# A minibinder on the basic surface of a phage tail protein

The binder covers a surface of a phage tail protein where loops rich in arginine and lysine flank strands bearing aromatic and aliphatic side chains.

Target sequence: MITKRGQFFINGKHSSEFNVFMRNRPVSSSAGRVIELRDREGSDSIIIDKAYYKNVERKIDCYYKAPSIGDVQEWEDRITAWLDMGSYSDFITYYDEQYIYQAIVTDPPEFKGTRKTGNIVPFEFGVSLRPFKENRLGRQPILLNSTPFKITNEQKYPSKPLIKLTGSGDASFFVNNEEFKLKGLDTELIIDSALEESYRKLGGAIEHQDQVTTFLDFPELKPGENIITWSSRIKSFELTPRWRRKV

Starting binder, 68 residues: MPFDSPEDFLDELFKDQPDYLDDGDLDEDGVNAEDVAEILQFFDENDPEEMAFFREVMRLYRERLRQQ

The two are predicted to dock like this:
Amino acid sequence: MITKRGQFFINGKHSSEFNVFMRNRPVSSSAGRVIELRDREGSDSIIIDKAYYKNVERKIDCYYKAPSIGDVQEWEDRITAWLDMGSYSDFITYYDEQYIYQAIVTDPPEFKGTRKTGNIVPFEFGVSLRPFKENRLGRQPILLNSTPFKITNEQKYPSKPLIKLTGSGDASFFVNNEEFKLKGLDTELIIDSALEESYRKLGGAIEHQDQVTTFLDFPELKPGENIITWSSRIKSFELTPRWRRKV
Amino acid sequence: MPFDSPEDFLDELFKDQPDYLDDGDLDEDGVNAEDVAEILQFFDENDPEEMAFFREVMRLYRERLRQQ
């Protein structure tokens, strides 16, 4: 839990485990839309909108406090190992604690020399952030207790929810006016719109379910009111909304 | 911030420091500008409360050096 100025969570660990603090809020920029300007012979340039956003690069200014000068090398080794990550992880900061970023460290920690403050050492590292951050409230699963079910996306961007269904047989559900057909639902189905995948976890093993969900487009929750309905073959409908905002 | 007060910051700063002669460019209180810059790295320059904390740290730091 982020409870103090300068605290953050990254790569599965809280910064307090290493007595690390951010110095300040990083210089920030918003995620840029990917577009291409293409010249045409004898004509004005045209815009090719690639329909996605770029990652945002950020430099994180930090310091740590080791127990003594004699511990400095061990502390730096521990921090280096902590910030050595091979995939995106949840990144939560003191200045934006309501939102969860997806971050990967792209510039490893660079520890600065000290003259006076020996065991209190400034350092910086760089991250690449995915272009959307998730509202923490959107990570809470909601069991939908009636059909139709109304839910409001308070954010300005569509979210890509996680949907967990139980039931059996050929079934369907609607999000607003769009139908999502399920061919041969069997016990459990998890539909992850962010990954555009479906699967089930019977006995703890992941079993892909692409034969059940032949969607061209996966369900999304548009800004504003969303209305969800489902057929009687679906016995439970659990929605994790994943409300999100552009970085 | 790991420090509850400017005094706590200075107590930590001085606990492991050996005595040595500083031969850099010192001001009238014996303070090296490089040390001021180093200490400032722990504070948010854009936050008035943190800058007030930093200024009190430096006032007390100068006082401790004068009493040596």

The binder's first two helices meet the target loop from Gly113 to Asn119, its N-terminus lies near target Tyr63, and the loop after helix 2 faces target Arg5 and Arg23. All structures and binding effects here are computed, not measured, and may be mistaken. Each round is compared with the reference, the best design so far.

## The helices and the target's arginines

Round 1 makes D16N/E34L. Asp16 in binder helix 1 rests against target Ile69, and Glu34 in helix 2 forms a salt bridge with target Arg115. With these substitutions in place, the binder is predicted to bind better and becomes the reference. Asn16 keeps its contact and adds a hydrogen bond to target Asn119, while Leu34 lies against target Arg115. Either the new bond or the nonpolar contact could account for the gain.

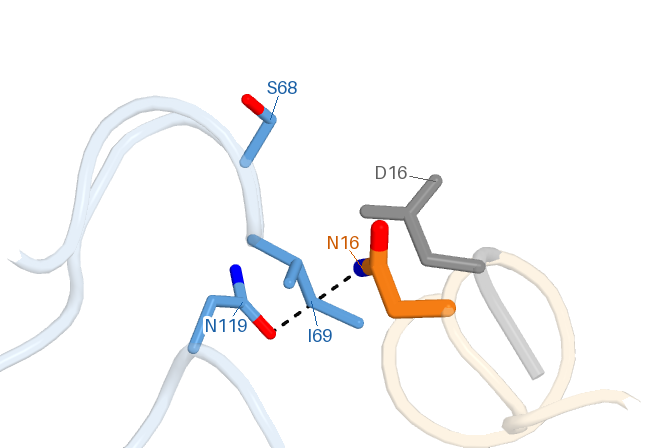
D16N beside target Ser68, Ile69 and Asn119, with the old side chain gray, the new one orange and target residues blue. Only one of the repeated predictions is pictured each time, with dashes for its possible hydrogen bonds; the text goes by what most predictions agree on, which may be fewer bonds.

Round 2 tries D44I/D47E in the loop after helix 2, where both aspartates pair with target Arg5. The modelled interface is far worse than the reference's, and no reliable bound arrangement emerges. Removing one carboxylate and extending the other may spoil their shared hold on the arginine.

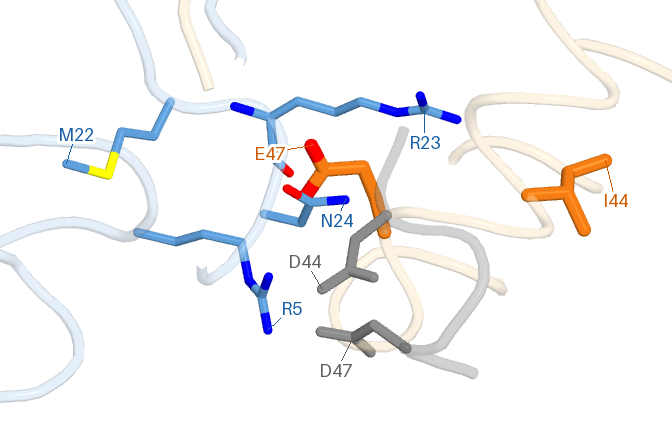
D44I/D47E overlaid on the earlier pose, near target Arg5, Arg23 and Asn24.

Round 3 brings L34Y/E38N/F42M to helix 2. Leu34 touches target Arg115, Glu38 hydrogen-bonds to the target backbone from Arg115 to Thr117, and Phe42 sits among target Tyr63, Thr117, Ile120 and Pro122. Edited this way, the binder is expected to bind much less strongly. Its placement becomes uncertain, perhaps because a polar anchor and a hydrophobic one change together.

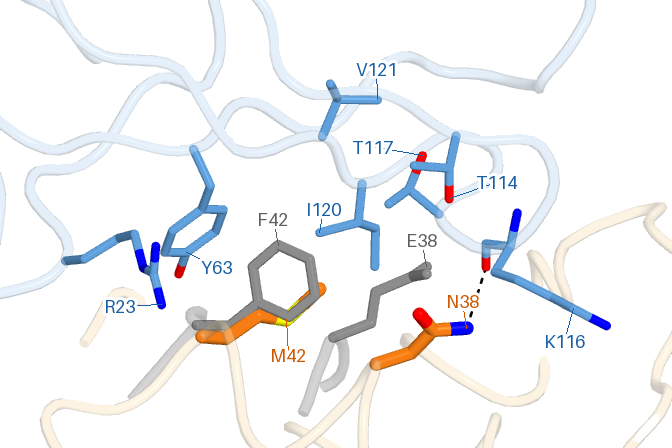
E38N/F42M with target Tyr63, Thr114, Lys116, Thr117 and Ile120.

Round 4 stays on helix 2 with D35E/L40Q. Asp35 forms a salt bridge with target Arg115, while Leu40 only grazes target Arg23. For this pair, predicted binding is far lower, with no settled pose. Glutamate keeps the charge, so its extra reach, or the loss of leucine's hydrophobic bulk, may be responsible.

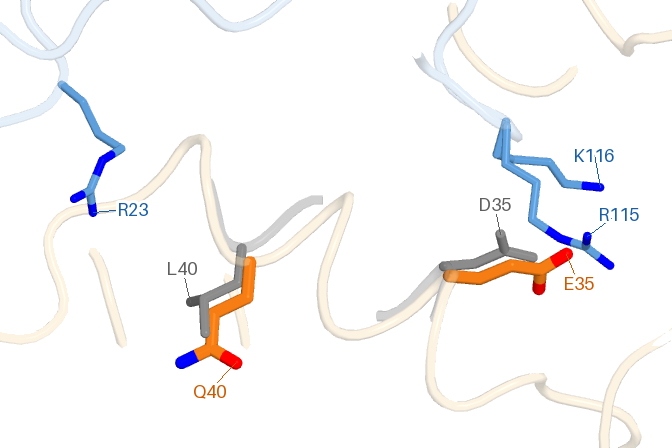
D35E/L40Q near target Arg23, Arg115 and Lys116.

## The N-terminus, helices and connecting loops

Round 5 combines F3Q/N16T/E38D. Binder Phe3 touches target Lys65 and Ile120, Asn16 bonds to target Asn119, and Glu38 holds the target loop's backbone. The combination is computed to be strongly unfavorable, and the binder cannot be placed reliably. Aspartate may be too short to reach that backbone, though the other substitutions could matter as much.

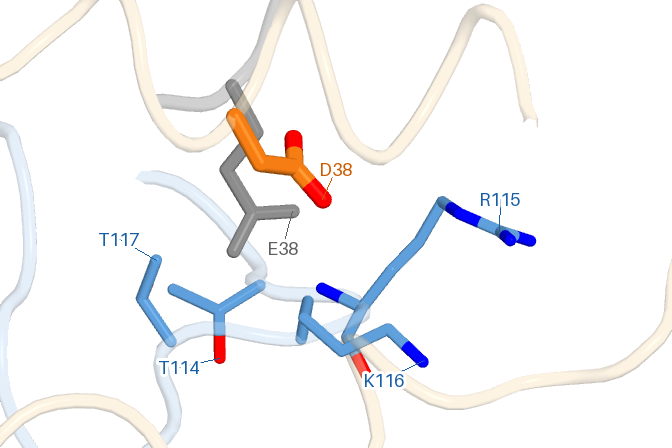
E38D overlaid on the earlier pose, beside target Thr114 to Thr117.

Round 6 introduces M1W/F43W/D44Y. Binder Met1 brushes target Arg5, Phe21 and Tyr63, the Phe43 backbone bonds to target Arg23, and Asp44 pairs with target Arg5. The predicted verdict is strongly destabilizing for binding, with no dependable pose. The lost charge and the added bulk are both plausible causes.

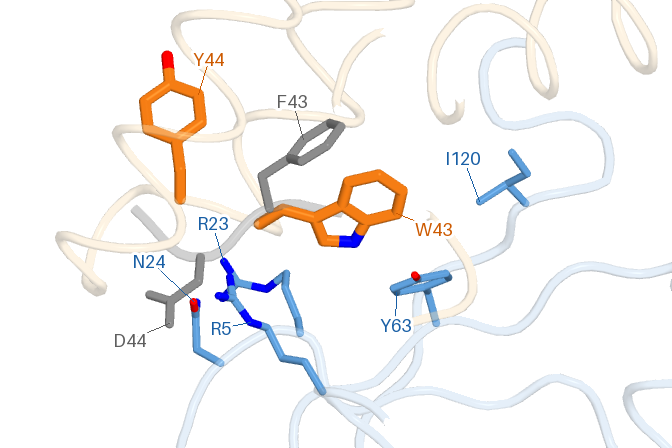
F43W/D44Y with target Arg5, Arg23, Asn24 and Tyr63.

Round 7 tests P18F/L34F. Pro18, in the loop after helix 1, just reaches target Arg115, on which binder Leu34 also rests. With both phenylalanines in place, the binder is predicted to bind far worse and has no clear position. The rings may crowd the arginine, or the binder loop may need proline's stiffness.

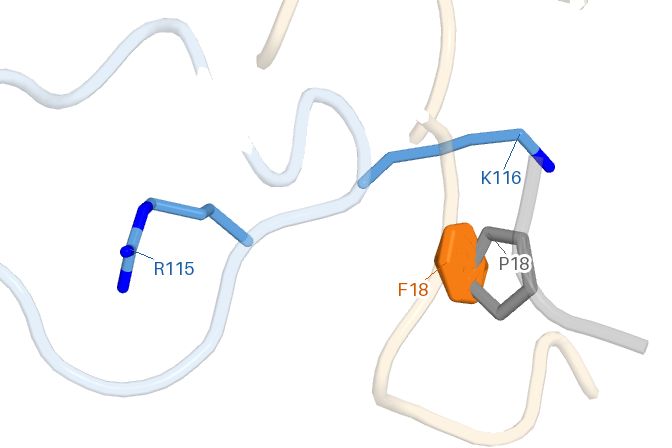
P18F beside target Arg115 and Lys116.

Round 8 makes E12D/L13M/N46D. In helix 1, Glu12 touches target Lys65 and bonds to target Asn119, and Leu13 lies on target Lys116 and Thr117. Binder loop residue Asn46 has no lasting contact. The modelled interface is better than the reference's, so all three substitutions carry forward. Asp12 now forms a salt bridge with target Lys65, Met13 keeps leucine's partners, and Asp46 stays out of contact. The new charge pair is a plausible contributor, but it is never tested alone.

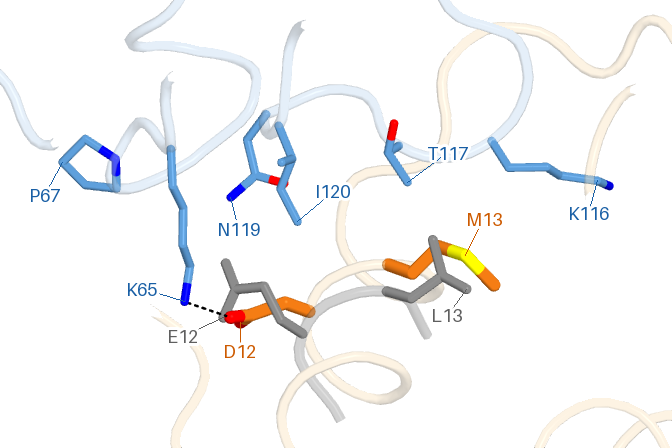
E12D/L13M among target Lys65, Lys116, Thr117 and Asn119.

Round 9 tries F3L/N32L/L40F. Binder Phe3 now rests on target Tyr63 and Ile120, Asn32 skims target Arg115, and the Leu40 backbone bonds to target Arg23. So edited, the binder is expected to bind much less strongly. No trustworthy pose remains to show why, although losing the aromatic ring at position 3 is one candidate.

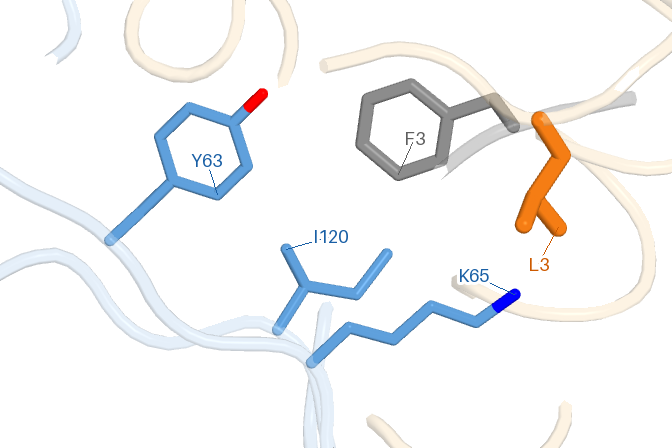
F3L overlaid on the earlier pose, near target Tyr63, Lys65 and Ile120.

## Around target Arg115 and Lys116

Round 10 applies E38L/D44P to the binder acids that hold the target loop's backbone and target Arg5, respectively. For this pair, predicted binding is far lower and the pose is unresolved. Neither new side chain can accept a hydrogen bond, so both attachments probably weaken.

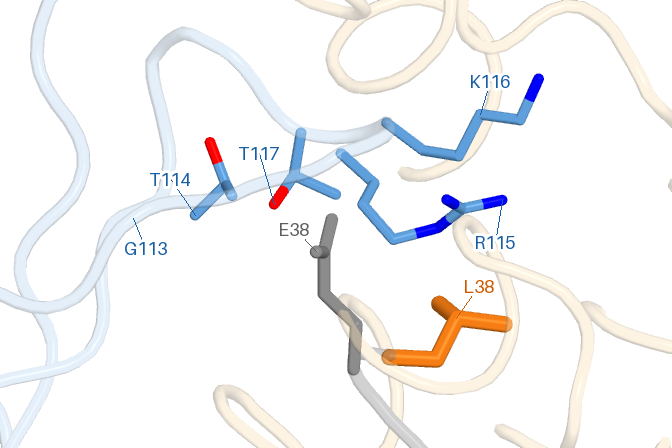
E38L overlaid on the earlier pose, against target Gly113 to Thr117.

Round 11 makes P2A/N16D/D22K. Binder Pro2 lies on target Phe21, Tyr63 and Lys65; Asn16 contacts target Ser68, Ile69, Gly118 and Asn119; and loop residue Asp22 pairs with target Arg115 and Lys116. The set is computed to be strongly unfavorable. Ala2 gains backbone hydrogen bonds, but Asp16 retains only target Ile69 and Lys22 has no steady partner. The thinner contact at 16 and a positive charge near a basic loop may both hurt.

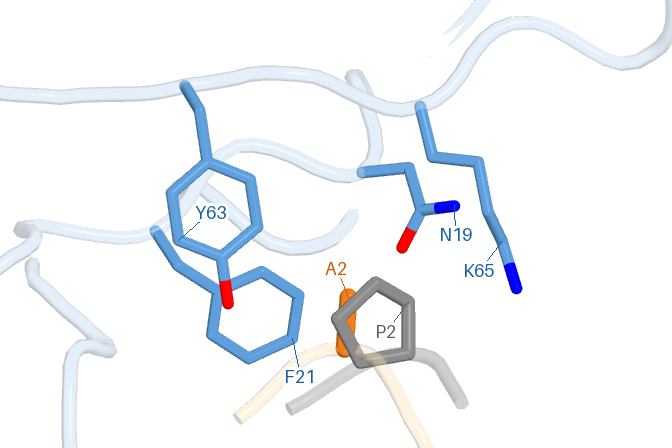
P2A beside target Phe21, Tyr63 and Lys65.

Round 12 tests D19E/D22V/E50S. Binder Asp19 has no regular contact, Asp22 pairs with target Arg115 and Lys116, and Glu50 in helix 3 grazes target Arg5. The predicted verdict is destabilizing for binding. None of the new side chains engages the target steadily, and binder Asp12 loses its bridge to target Lys65. The missing salt bridges likely explain the decline.

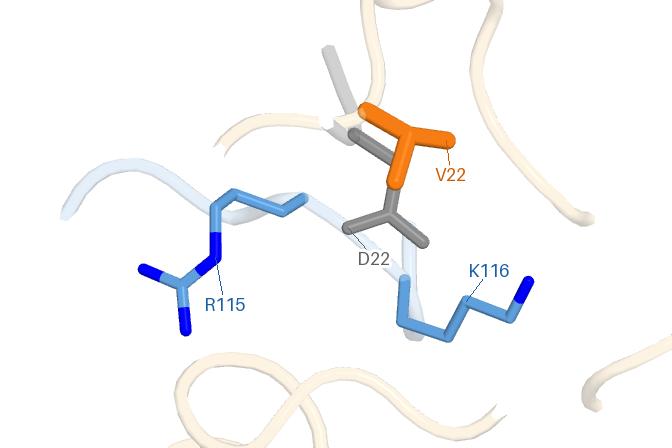
D22V near target Arg115 and Lys116.

Round 13 introduces E38Y/D47Y, where binder Glu38 bonds to the target loop and Asp47 pairs with target Arg5. With the tyrosines in place, the binder is predicted to bind far worse and finds no definite pose. A bulky, neutral phenol is probably a poor stand-in for a carboxylate at one or both sites.

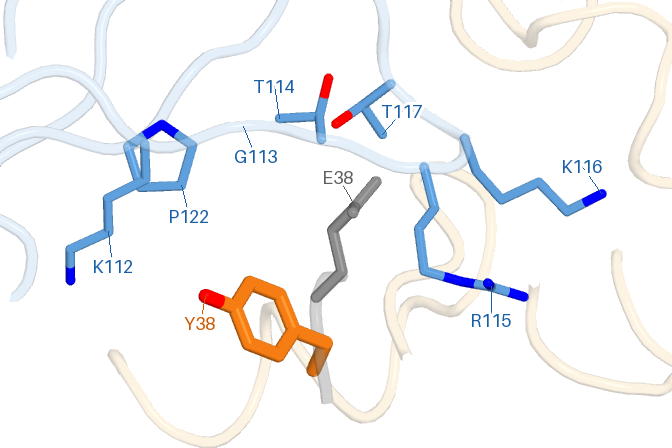
E38Y overlaid on the earlier pose, with target Lys112 to Thr117 and Pro122.

Round 14 combines M13P/Q17N/E38F. Binder Met13 rests on target Lys116 and Thr117, Gln17 lightly touches target Ile69 and Lys116, and Glu38 bonds to the target backbone. The modelled interface is far worse than the reference's, with no credible placement. Phenylalanine cannot supply glutamate's hydrogen bonds, and proline may also distort helix 1.

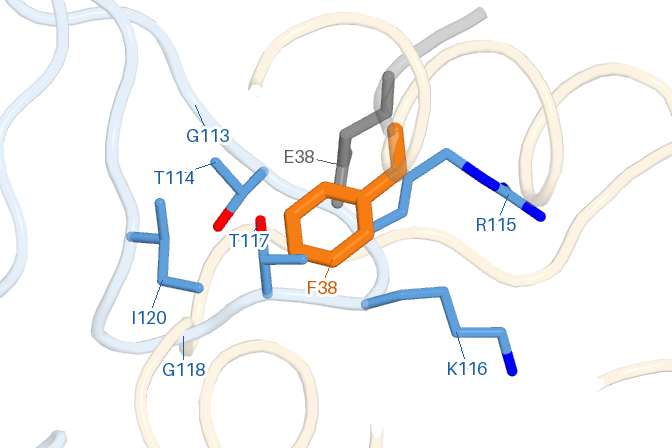
E38F overlaid on the earlier pose, with target Gly113 to Gly118 and Ile120.

Round 15 makes F3Y/Q17E. Binder Phe3 lies against target Tyr63 and Ile120, while Gln17, just past helix 1, skims target Ile69 and Lys116. Edited this way, the binder is expected to bind more strongly and becomes the reference. Tyr3 shifts onto target Lys65, and Glu17 forms a salt bridge with target Lys116. Turning a glancing contact into a charge pair plausibly helps, though the tyrosine may contribute too.

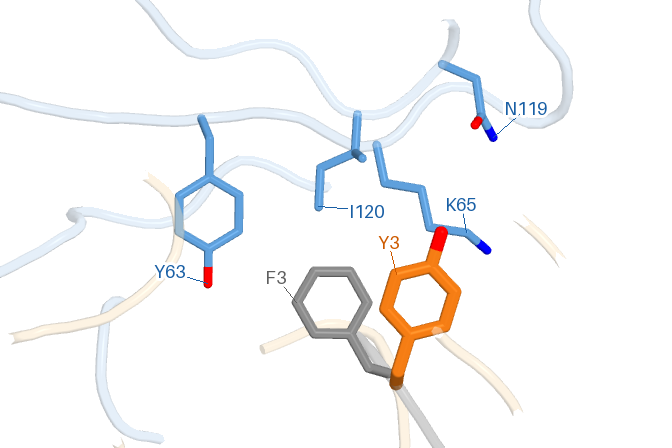
F3Y among target Tyr63, Lys65, Asn119 and Ile120.

## The end of helix 2 and the loop facing target Arg5

Round 16 tries E45D/D47A. Binder Glu45 has only a faint contact with target Arg23, whereas Asp47 forms a salt bridge with target Arg5. For these substitutions, predicted binding is far lower and the pose is uncertain. Alanine cannot keep the bridge, which makes it the likelier cause.

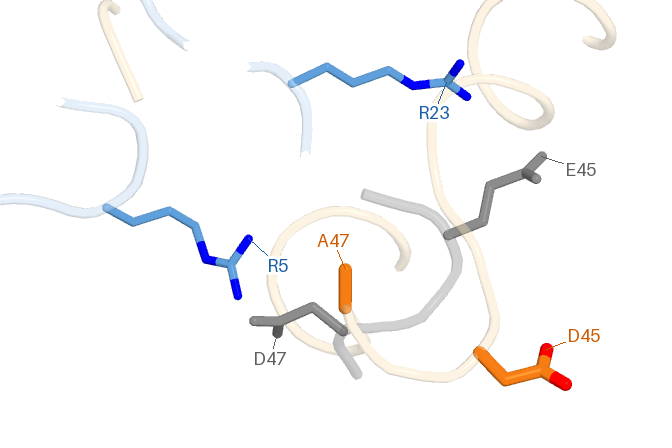
E45D/D47A overlaid on the earlier pose, near target Arg5 and Arg23.

Round 17 tests F9Y/L40T/D44E. Phe9 in helix 1 brushes target Thr117 and Ile120, the Leu40 backbone bonds to target Arg23, and Asp44 contacts target Arg5 and Asn24. The set is computed to be strongly unfavorable, leaving no reliable complex. Charge is conserved, so the longer acid may fit badly, or threonine's branched side chain may unsettle helix 2.

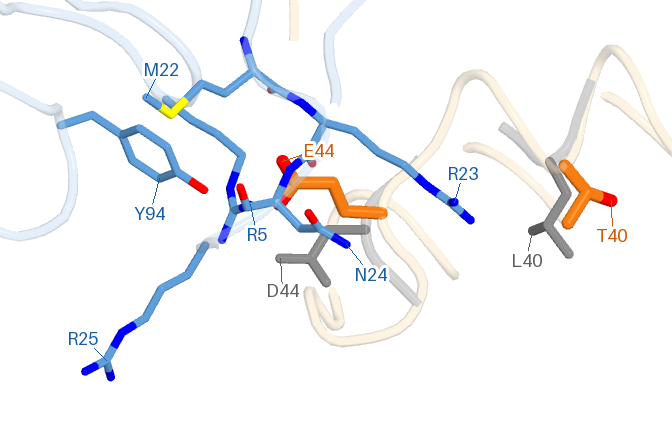
L40T/D44E overlaid on the earlier pose, with target Arg5, Arg23 and Asn24.

Round 18 makes L21E/F42W/D47W. Binder loop residue Leu21 has no steady target partner, Phe42 nestles among target Tyr63, Thr117 and Ile120 to Pro122, and Asp47 pairs with target Arg5. The predicted verdict is strongly destabilizing for binding, without a well-defined pose. Tryptophan may overfill the site at 42, and it removes the charge at 47.

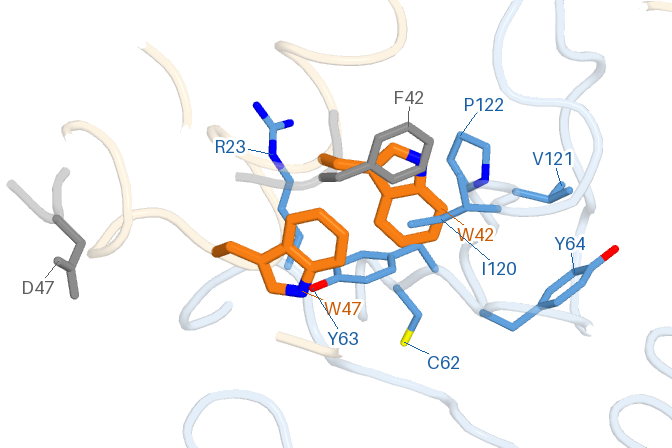
F42W/D47W with target Arg23, Tyr63, Ile120, Val121 and Pro122.

## The whole interface

The best design overall comes from round 15 and carries F3Y/E12D/L13M/D16N/Q17E/E34L/N46D. It is predicted to bind far better than the starting binder, and its interface is modelled with confidence.

Final sequence: MPYDSPEDFLDDMFKNEPDYLDDGDLDEDGVNALDVAEILQFFDEDDPEEMAFFREVMRLYRERLRQQ

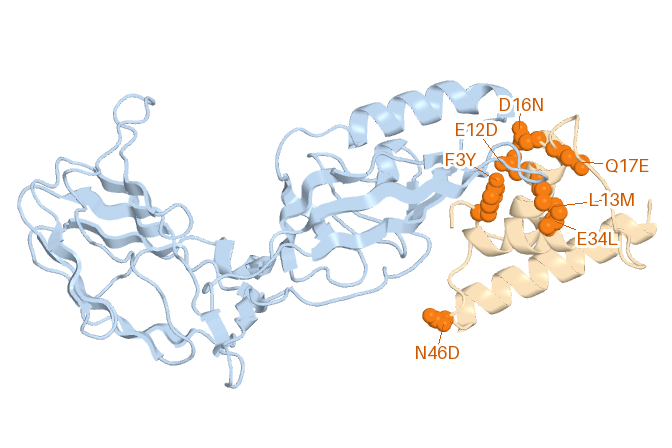
The final complex, with the target pale blue, the binder pale orange and side chains that differ from the start as orange spheres.

The predictions favor well-placed acids around a small hydrophobic center, although every round changes several residues, so each single preference is an inference. Binder Glu38 holds the backbone of the target loop, Phe42 covers the patch around target Tyr63 and Ile120, and Asp44 and Asp47 share target Arg5. Every variant that alters any of these four is predicted to bind far worse.

Around them, the predictions favor binder Asp12, Glu17 and Asp35 opposite target Lys65, Lys116 and Arg115, respectively. They also favor a neutral amide at binder position 16, an aromatic ring at 3, and aliphatic side chains such as methionine at 13 and leucine at 34 and 40. Binder Asp22 seems worth keeping, though it is not among the final design's steady contacts.

The predictions argue against removing or reversing these negative charges, introducing bulky rings along helix 2 and the neighboring loops, and treating aspartate and glutamate as interchangeable. On this surface, an acid's reach appears to matter along with its charge.